Engineer: The target is an arsenate reductase family protein from Bacteroidota.

Target sequence: MKKVFYLSTCSTCIRIIKEVSFPSDIDWIDVKSNPIGEEDLTKLYLKTGSYEAVFSKRALKFSAIKDSLTDDKSYRAWLLKEYTFLKRPIIVYDDFISVGSDKKAVEALKIKFGSA

Starting minibinder sequence: SQRERDMRELERAIDEVERALNRGRVDQRKIERFIRVQRRALQKYPDDKASKAVFRRGHRVLDRARARESKLSSKVADGIDTAKQQAEEVLDQ

Predicted structure:
Amino acid sequence: MKKVFYLSTCSTCIRIIKEVSFPSDIDWIDVKSNPIGEEDLTKLYLKTGSYEAVFSKRALKFSAIKDSLTDDKSYRAWLLKEYTFLKRPIIVYDDFISVGSDKKAVEALKIKFGSA
Amino acid sequence: SQRERDMRELERAIDEVERALNRGRVDQRKIERFIRVQRRALQKYPDDKASKAVFRRGHRVLDRARARESKLSSKVADGIDTAKQQAEEVLDQ
């Protein structure tokens, strides 16, 4: 799997993507126009160990549905239903995975691929 | 109306941050207040066309504040990034 899951309308996500020198053999998936499907989400789960690990609690809609998040299956259901709940960017390159926009995630991307 | 009162409160919070930025200053406490007021307004009025103009202005002021990264604590910088993301969720219709 060699994919970047990003959101073209997310200014923080776009800034991070521009700061990293990604290889040319990556598939770029804008999750607004191409929401994550079951197959790719299952692959993210296998790499992270949980659907919560790729779930964004920073999303505006989170407060409205947080009481329904009772187990890992409920996170999976919402990730398939509403693209704003997927953390972004998510970079998968073979055995490498980076999730989200925090400083540690961005630093790991720059170590793996280089600064742009 | 309650919406109009909420928008005036948000505009005042934006004004305070923008005024400091226009003077070359970053007031992190005013940024934190602006972020809280904006989040409440975004949650209450996500589909209101008139409110989107205020949200767009707020987003622009957050961009300006974020550009002053060296004057921001990590916590405030992260708060700005979250606030921009939440505004974009509403504005990107």

Analyst: All structures and outcomes here are computed predictions, untested by experiment.

Engineer: With the binder swaps D78->E and E88->D, does the first trial lose or gain affinity against the reference, our best design so far?

Analyst: It loses predicted affinity, so the start remains the reference. E78 gains a salt bridge to target R58. However, E88 rests against target C10 and S11 and hydrogen-bonds to S11's backbone and side chain, while the shorter D88 only grazes them. That lost reach may outweigh the new bridge.

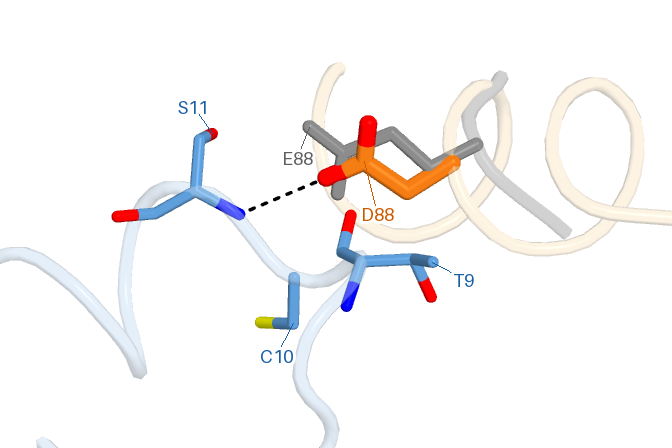
E88->D beside target T9, C10 and S11, with the old side chain gray, the new one orange and target residues blue. Here and below, any dashes link polar atoms that lie close in one sampled model; the text follows the consensus of the predictions, so the two can differ.

Engineer: Do R66->Q and E88->N damage the interface?

Analyst: Yes, binding is predicted to suffer. Q66 removes a positive charge near target R15, which should be welcome. But neutral N88 trades glutamate's contacts for a hydrogen bond to the target's T9 backbone, probably a poor exchange.

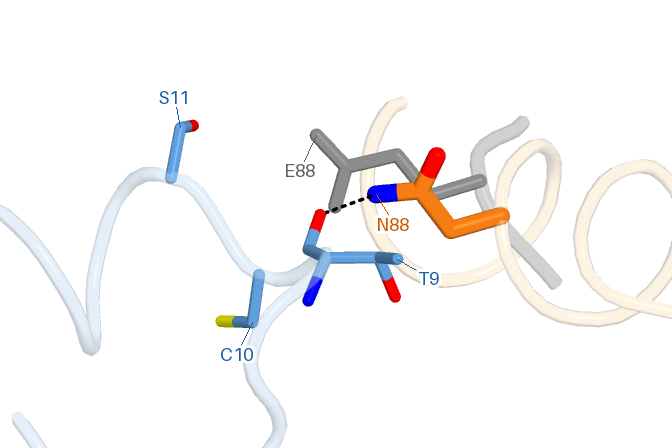
E88->N beside target T9, C10 and S11.

Engineer: Does the variant with S74->A and E88->L retain less affinity than the reference?

Analyst: Yes, far less is predicted, and the binder cannot be placed reliably. Binder S74 has no lasting target contact, so suspicion falls on L88, whose side chain cannot hydrogen-bond to target S11.

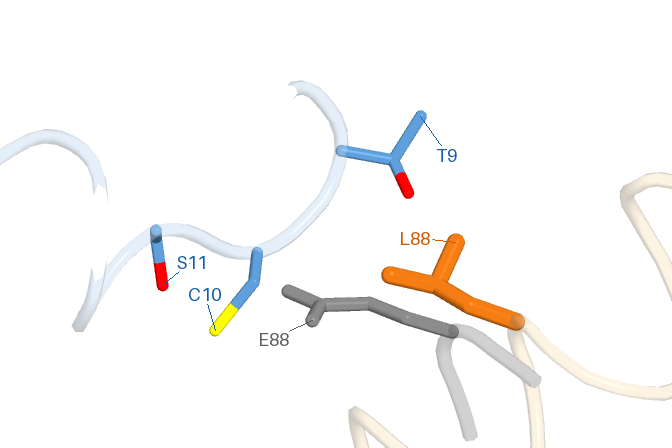
E88->L with target T9, C10 and S11.

Engineer: Is binding preserved with V37->I and E88->H?

Analyst: No, predicted binding is reduced. Binder position 37 makes no steady contact either way. H88 leans on target T9 and bonds to its backbone, giving up C10 and S11. Again, T9 seems a poor substitute.

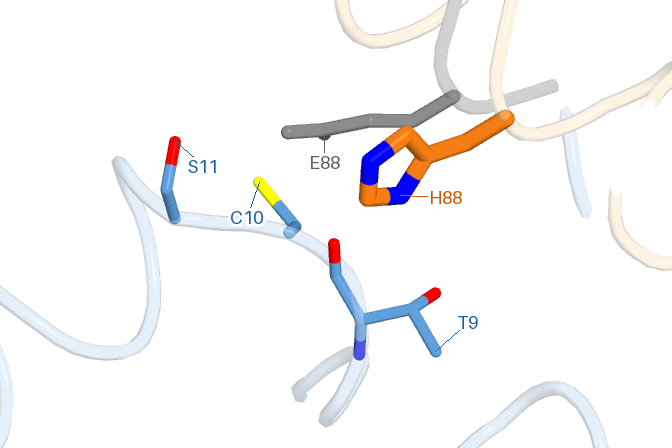
E88->H beside target T9, C10 and S11.

Engineer: Should I expect Q38->M and D63->M to leave binding intact, or change it?

Analyst: Expect a change for the better, making this the new reference. M63, on helix 3, nestles against target S11, where aspartate has no stable contact; position 38 stays unengaged. Binder Q43, K84 and Q85 gain hydrogen bonds to the target's L60 backbone, T12 and S56 respectively, while binder L42 eases off L60. Methionine's longer, uncharged side chain may help seat the binder, though neither swap is tested alone.

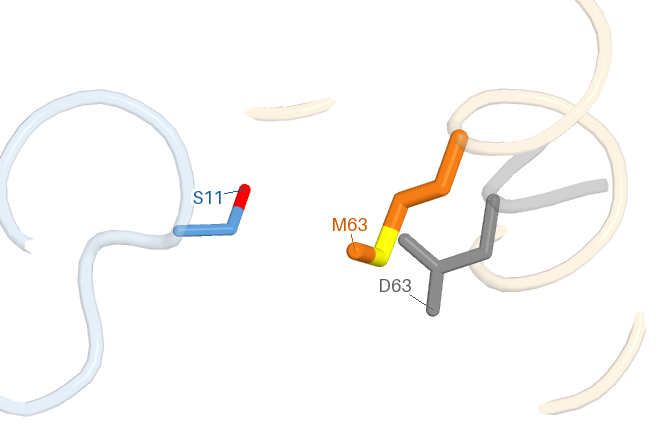
D63->M beside target S11.

Engineer: Does the variant with Q43->Y, D81->E and Q85->W outperform the reference?

Analyst: No, they are predicted to bind alike, and the reference stays. Y43 still touches target L60 but loses the backbone bond. W85 lies against target S56, R58 and R88 without glutamine's bond to S56, and binder E89 loses its R88 salt bridge. E81 gains a hydrogen bond to target T12, so gains and losses may cancel.

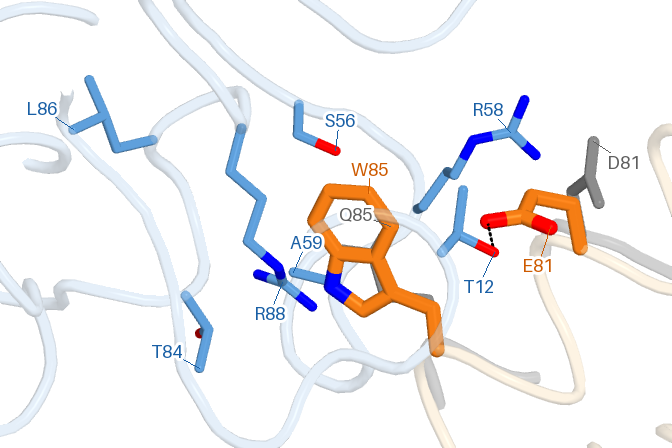
Q85->W and D81->E among target residues including T12, S56, R58 and R88.

Engineer: Is affinity lost or gained with L42->F, Q86->Y and D92->T?

Analyst: Predicted affinity falls sharply, with no dependable binding arrangement. Binder L42 only brushes the target, but Q86 bonds to the target's R58 backbone and touches L60, while D92 bonds to target T9 and pairs its charge with K32. Replacing those polar side chains is the likelier cause.

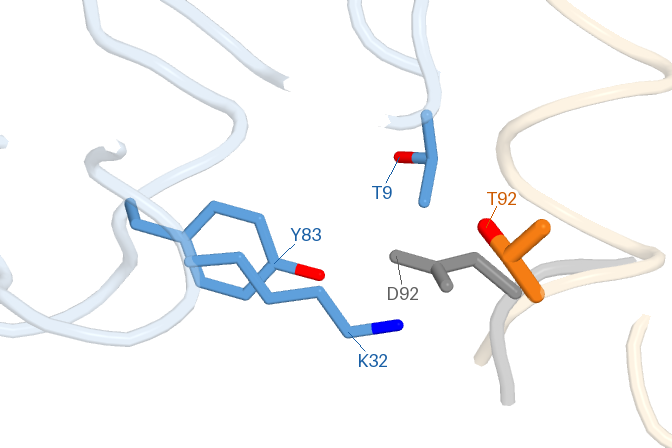
D92->T with target T9, K32 and Y83.

Engineer: Do Q86->H and D92->P harm the interface?

Analyst: Yes, modelled binding suffers greatly. H86 keeps glutamine's contacts, whereas P92 merely skims target T9 and K32. Proline lacks the negative charge and tends to disrupt helices, making it the stronger suspect.

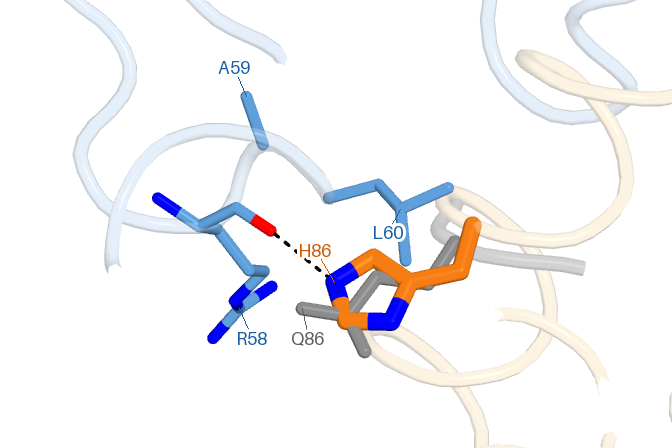
Q86->H beside target R58, A59 and L60.

Engineer: Do M63->D, E69->K and E88->D leave less affinity than the reference has?

Analyst: Yes, less is predicted. Reverting position 63 removes its contact with target S11, and reversing the charge at loop position 69 breaks a salt bridge to target K103. D88 keeps the S11 hydrogen bonds this time, so aspartate can reach, though perhaps less dependably. Binder K84 and D92 also lose their bonds to target T12 and T9.

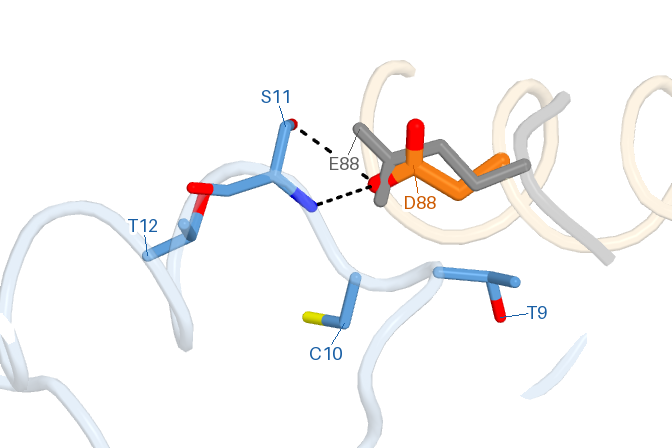
E88->D beside target T9, C10, S11 and T12.

Engineer: Is binding preserved with D78->N and Q85->D?

Analyst: No, it is predicted to weaken. Neutral N78 loses a salt bridge to target R58. D85 forms bridges to target R58 and R88 but drops the S56 bond, and binder E89 loses its own R88 bridge. The new acid may be competing for an arginine that already has a partner.

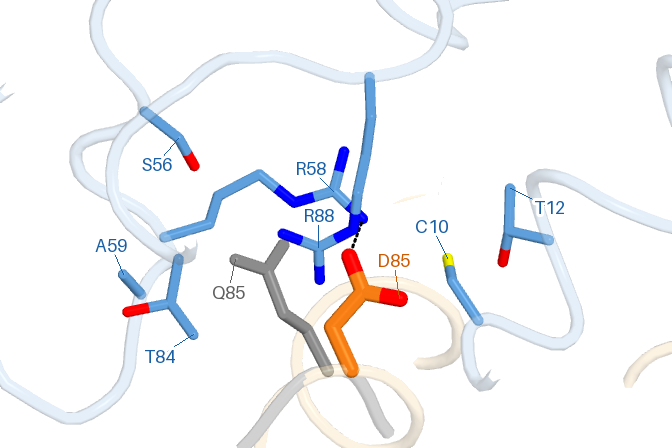
Q85->D among target residues including S56, R58 and R88.

Engineer: Should P46->V, D81->E and E88->L leave binding intact, or change it?

Analyst: The predicted change is for the worse, and the binder shifts. V46 meets target L60, while E81 takes over contacts with target C10 and S11 as L88 settles against T9. Binder Q43 and K84 lose their bonds to target L60 and T12. E81 may partly stand in for E88, which could explain why this leucine variant still finds a defined position.

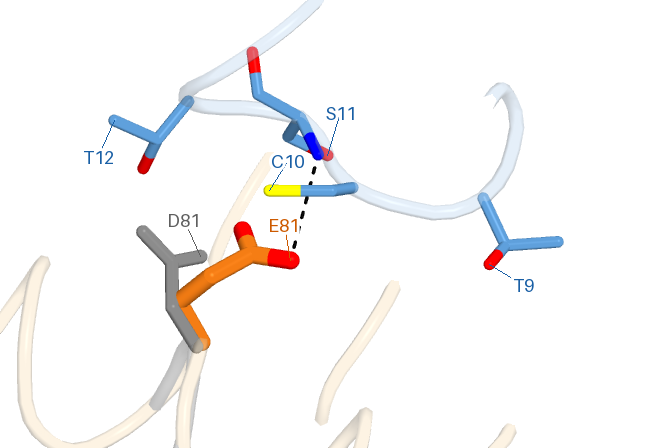
D81->E near target T9, C10, S11 and T12, with the old binder overlaid on the new pose.

Engineer: Does the variant with K84->R, Q86->E and D92->W bind better than the reference?

Analyst: No, it is predicted to underperform badly, and its placement is uncertain. The swaps disturb side chains bonded to target T12, R58, T9 and K32. Tryptophan cannot form the K32 salt bridge, and glutamate lacks glutamine's hydrogen-bond donor; either could matter.

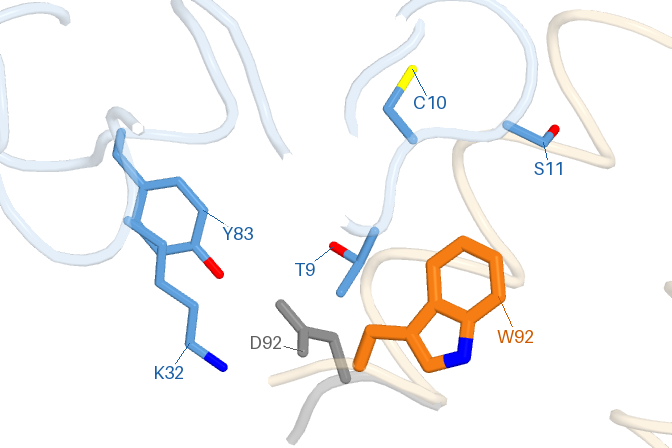
D92->W near target T9, K32 and Y83, with the variant overlaid on the earlier design's pose.

Engineer: Do R3->K, K52->R and A77->L lose or gain affinity?

Analyst: They gain predicted affinity, and all three enter the reference. None of these binder positions touches the target steadily, before or after, and binder E89 loses its packing against target L60. The contacts do not explain the gain.

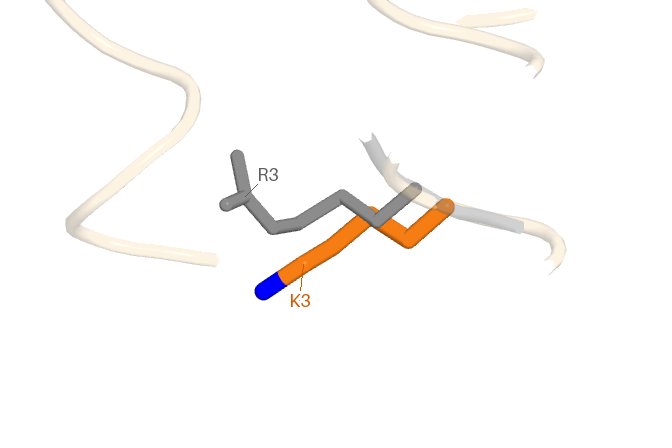
R3->K, with no target residue close enough to be drawn.

Engineer: Do Q86->R and V90->I damage the interface?

Analyst: Yes, predicted binding suffers severely, and no trustworthy complex emerges. Both original residues touch target L60, and Q86 also bonds to the target's R58 backbone. Arginine brings positive charge toward target R58 and K61, while isoleucine adds bulk, so repulsion or crowding is plausible.

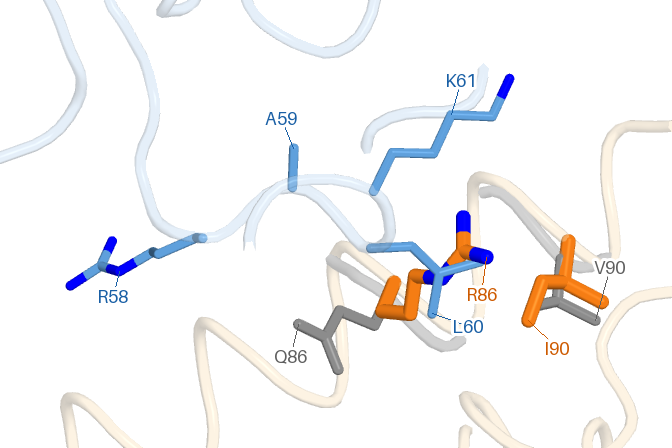
Q86->R and V90->I near target R58, A59, L60 and K61, with the variant overlaid on the earlier design's pose.

Engineer: Does the variant with D81->A and Q85->E retain less affinity than the reference?

Analyst: Yes, much less in the prediction. Position 81 only grazes target R58 either way. E85 gives up the bond to target S56 and pairs with R88, while binder E89 loses its R88 bridge and its contact with target A59. This echoes Q85->D and again suggests competing acids.

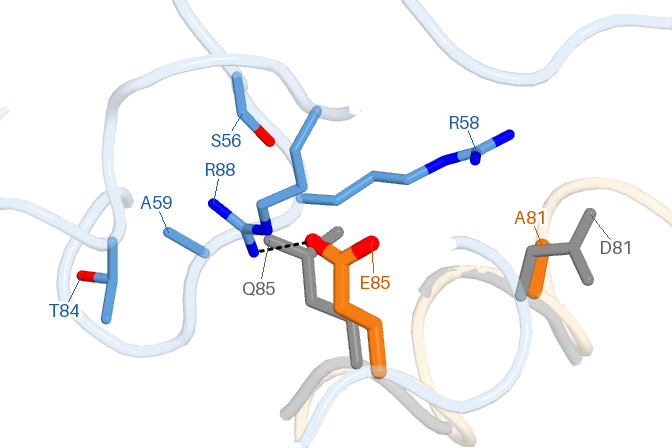
Q85->E and D81->A with target S56, R58, A59, T84 and R88.

Engineer: Is binding preserved with Q85->R and E88->K?

Analyst: No, predicted binding is greatly reduced, with no convincing fit. R85 would put positive charge near target R58 and R88, and K88 cannot accept hydrogen bonds from target S11 as glutamate can. Both may contribute.

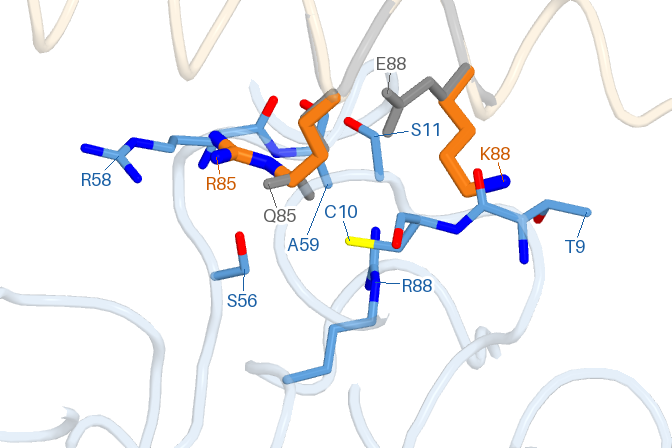
Q85->R and E88->K near target C10, S11, S56, R58 and R88, with the variant overlaid on the earlier design's pose.

Engineer: Which design is best overall?

Analyst: The one carrying R3->K, Q38->M, K52->R, D63->M and A77->L. It is predicted to bind far better than the start, with a confidently modelled interface.

Final sequence: SQKERDMRELERAIDEVERALNRGRVDQRKIERFIRVMRRALQKYPDDKASRAVFRRGHRVLMRARARESKLSSKVLDGIDTAKQQAEEVLDQ

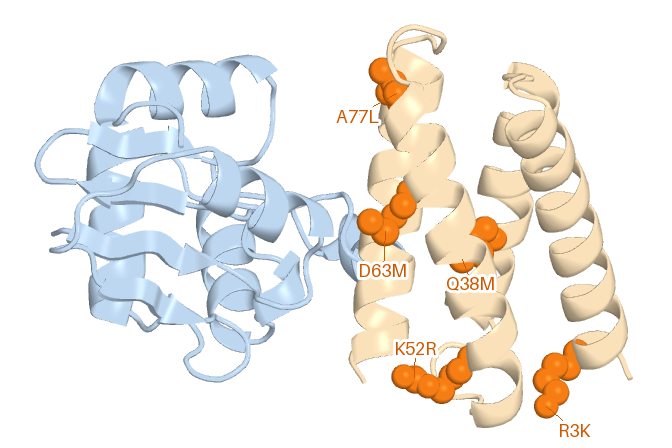
The final complex, with the target pale blue, the binder pale orange and side chains that differ from the start as orange spheres.

Engineer: What does this target want from a binder?

Analyst: The predictions favor acids and amides placed precisely along binder helix 4, facing a positively charged target surface. They favor glutamate at 88 to hydrogen-bond with target S11, and D78, E89 and D92 to pair with target R58, R88 and K32 respectively. Neutral glutamines at 85 and 86 suit target S56 and the R58 backbone. Around these, binder Q43 and V90 cover target L60, K84 bonds to target T12, and E69 pairs with target K103.

Because every trial combines swaps, individual roles remain inferences. Still, every variant that changes binder Q86, E88 or D92 is predicted to bind worse, and both improvements leave the main bonding residues alone. The predictions favor keeping those residues and exploring around them, while avoiding a charged side chain at 85, positive charge at 86 or 88, and loss of the acid at 92.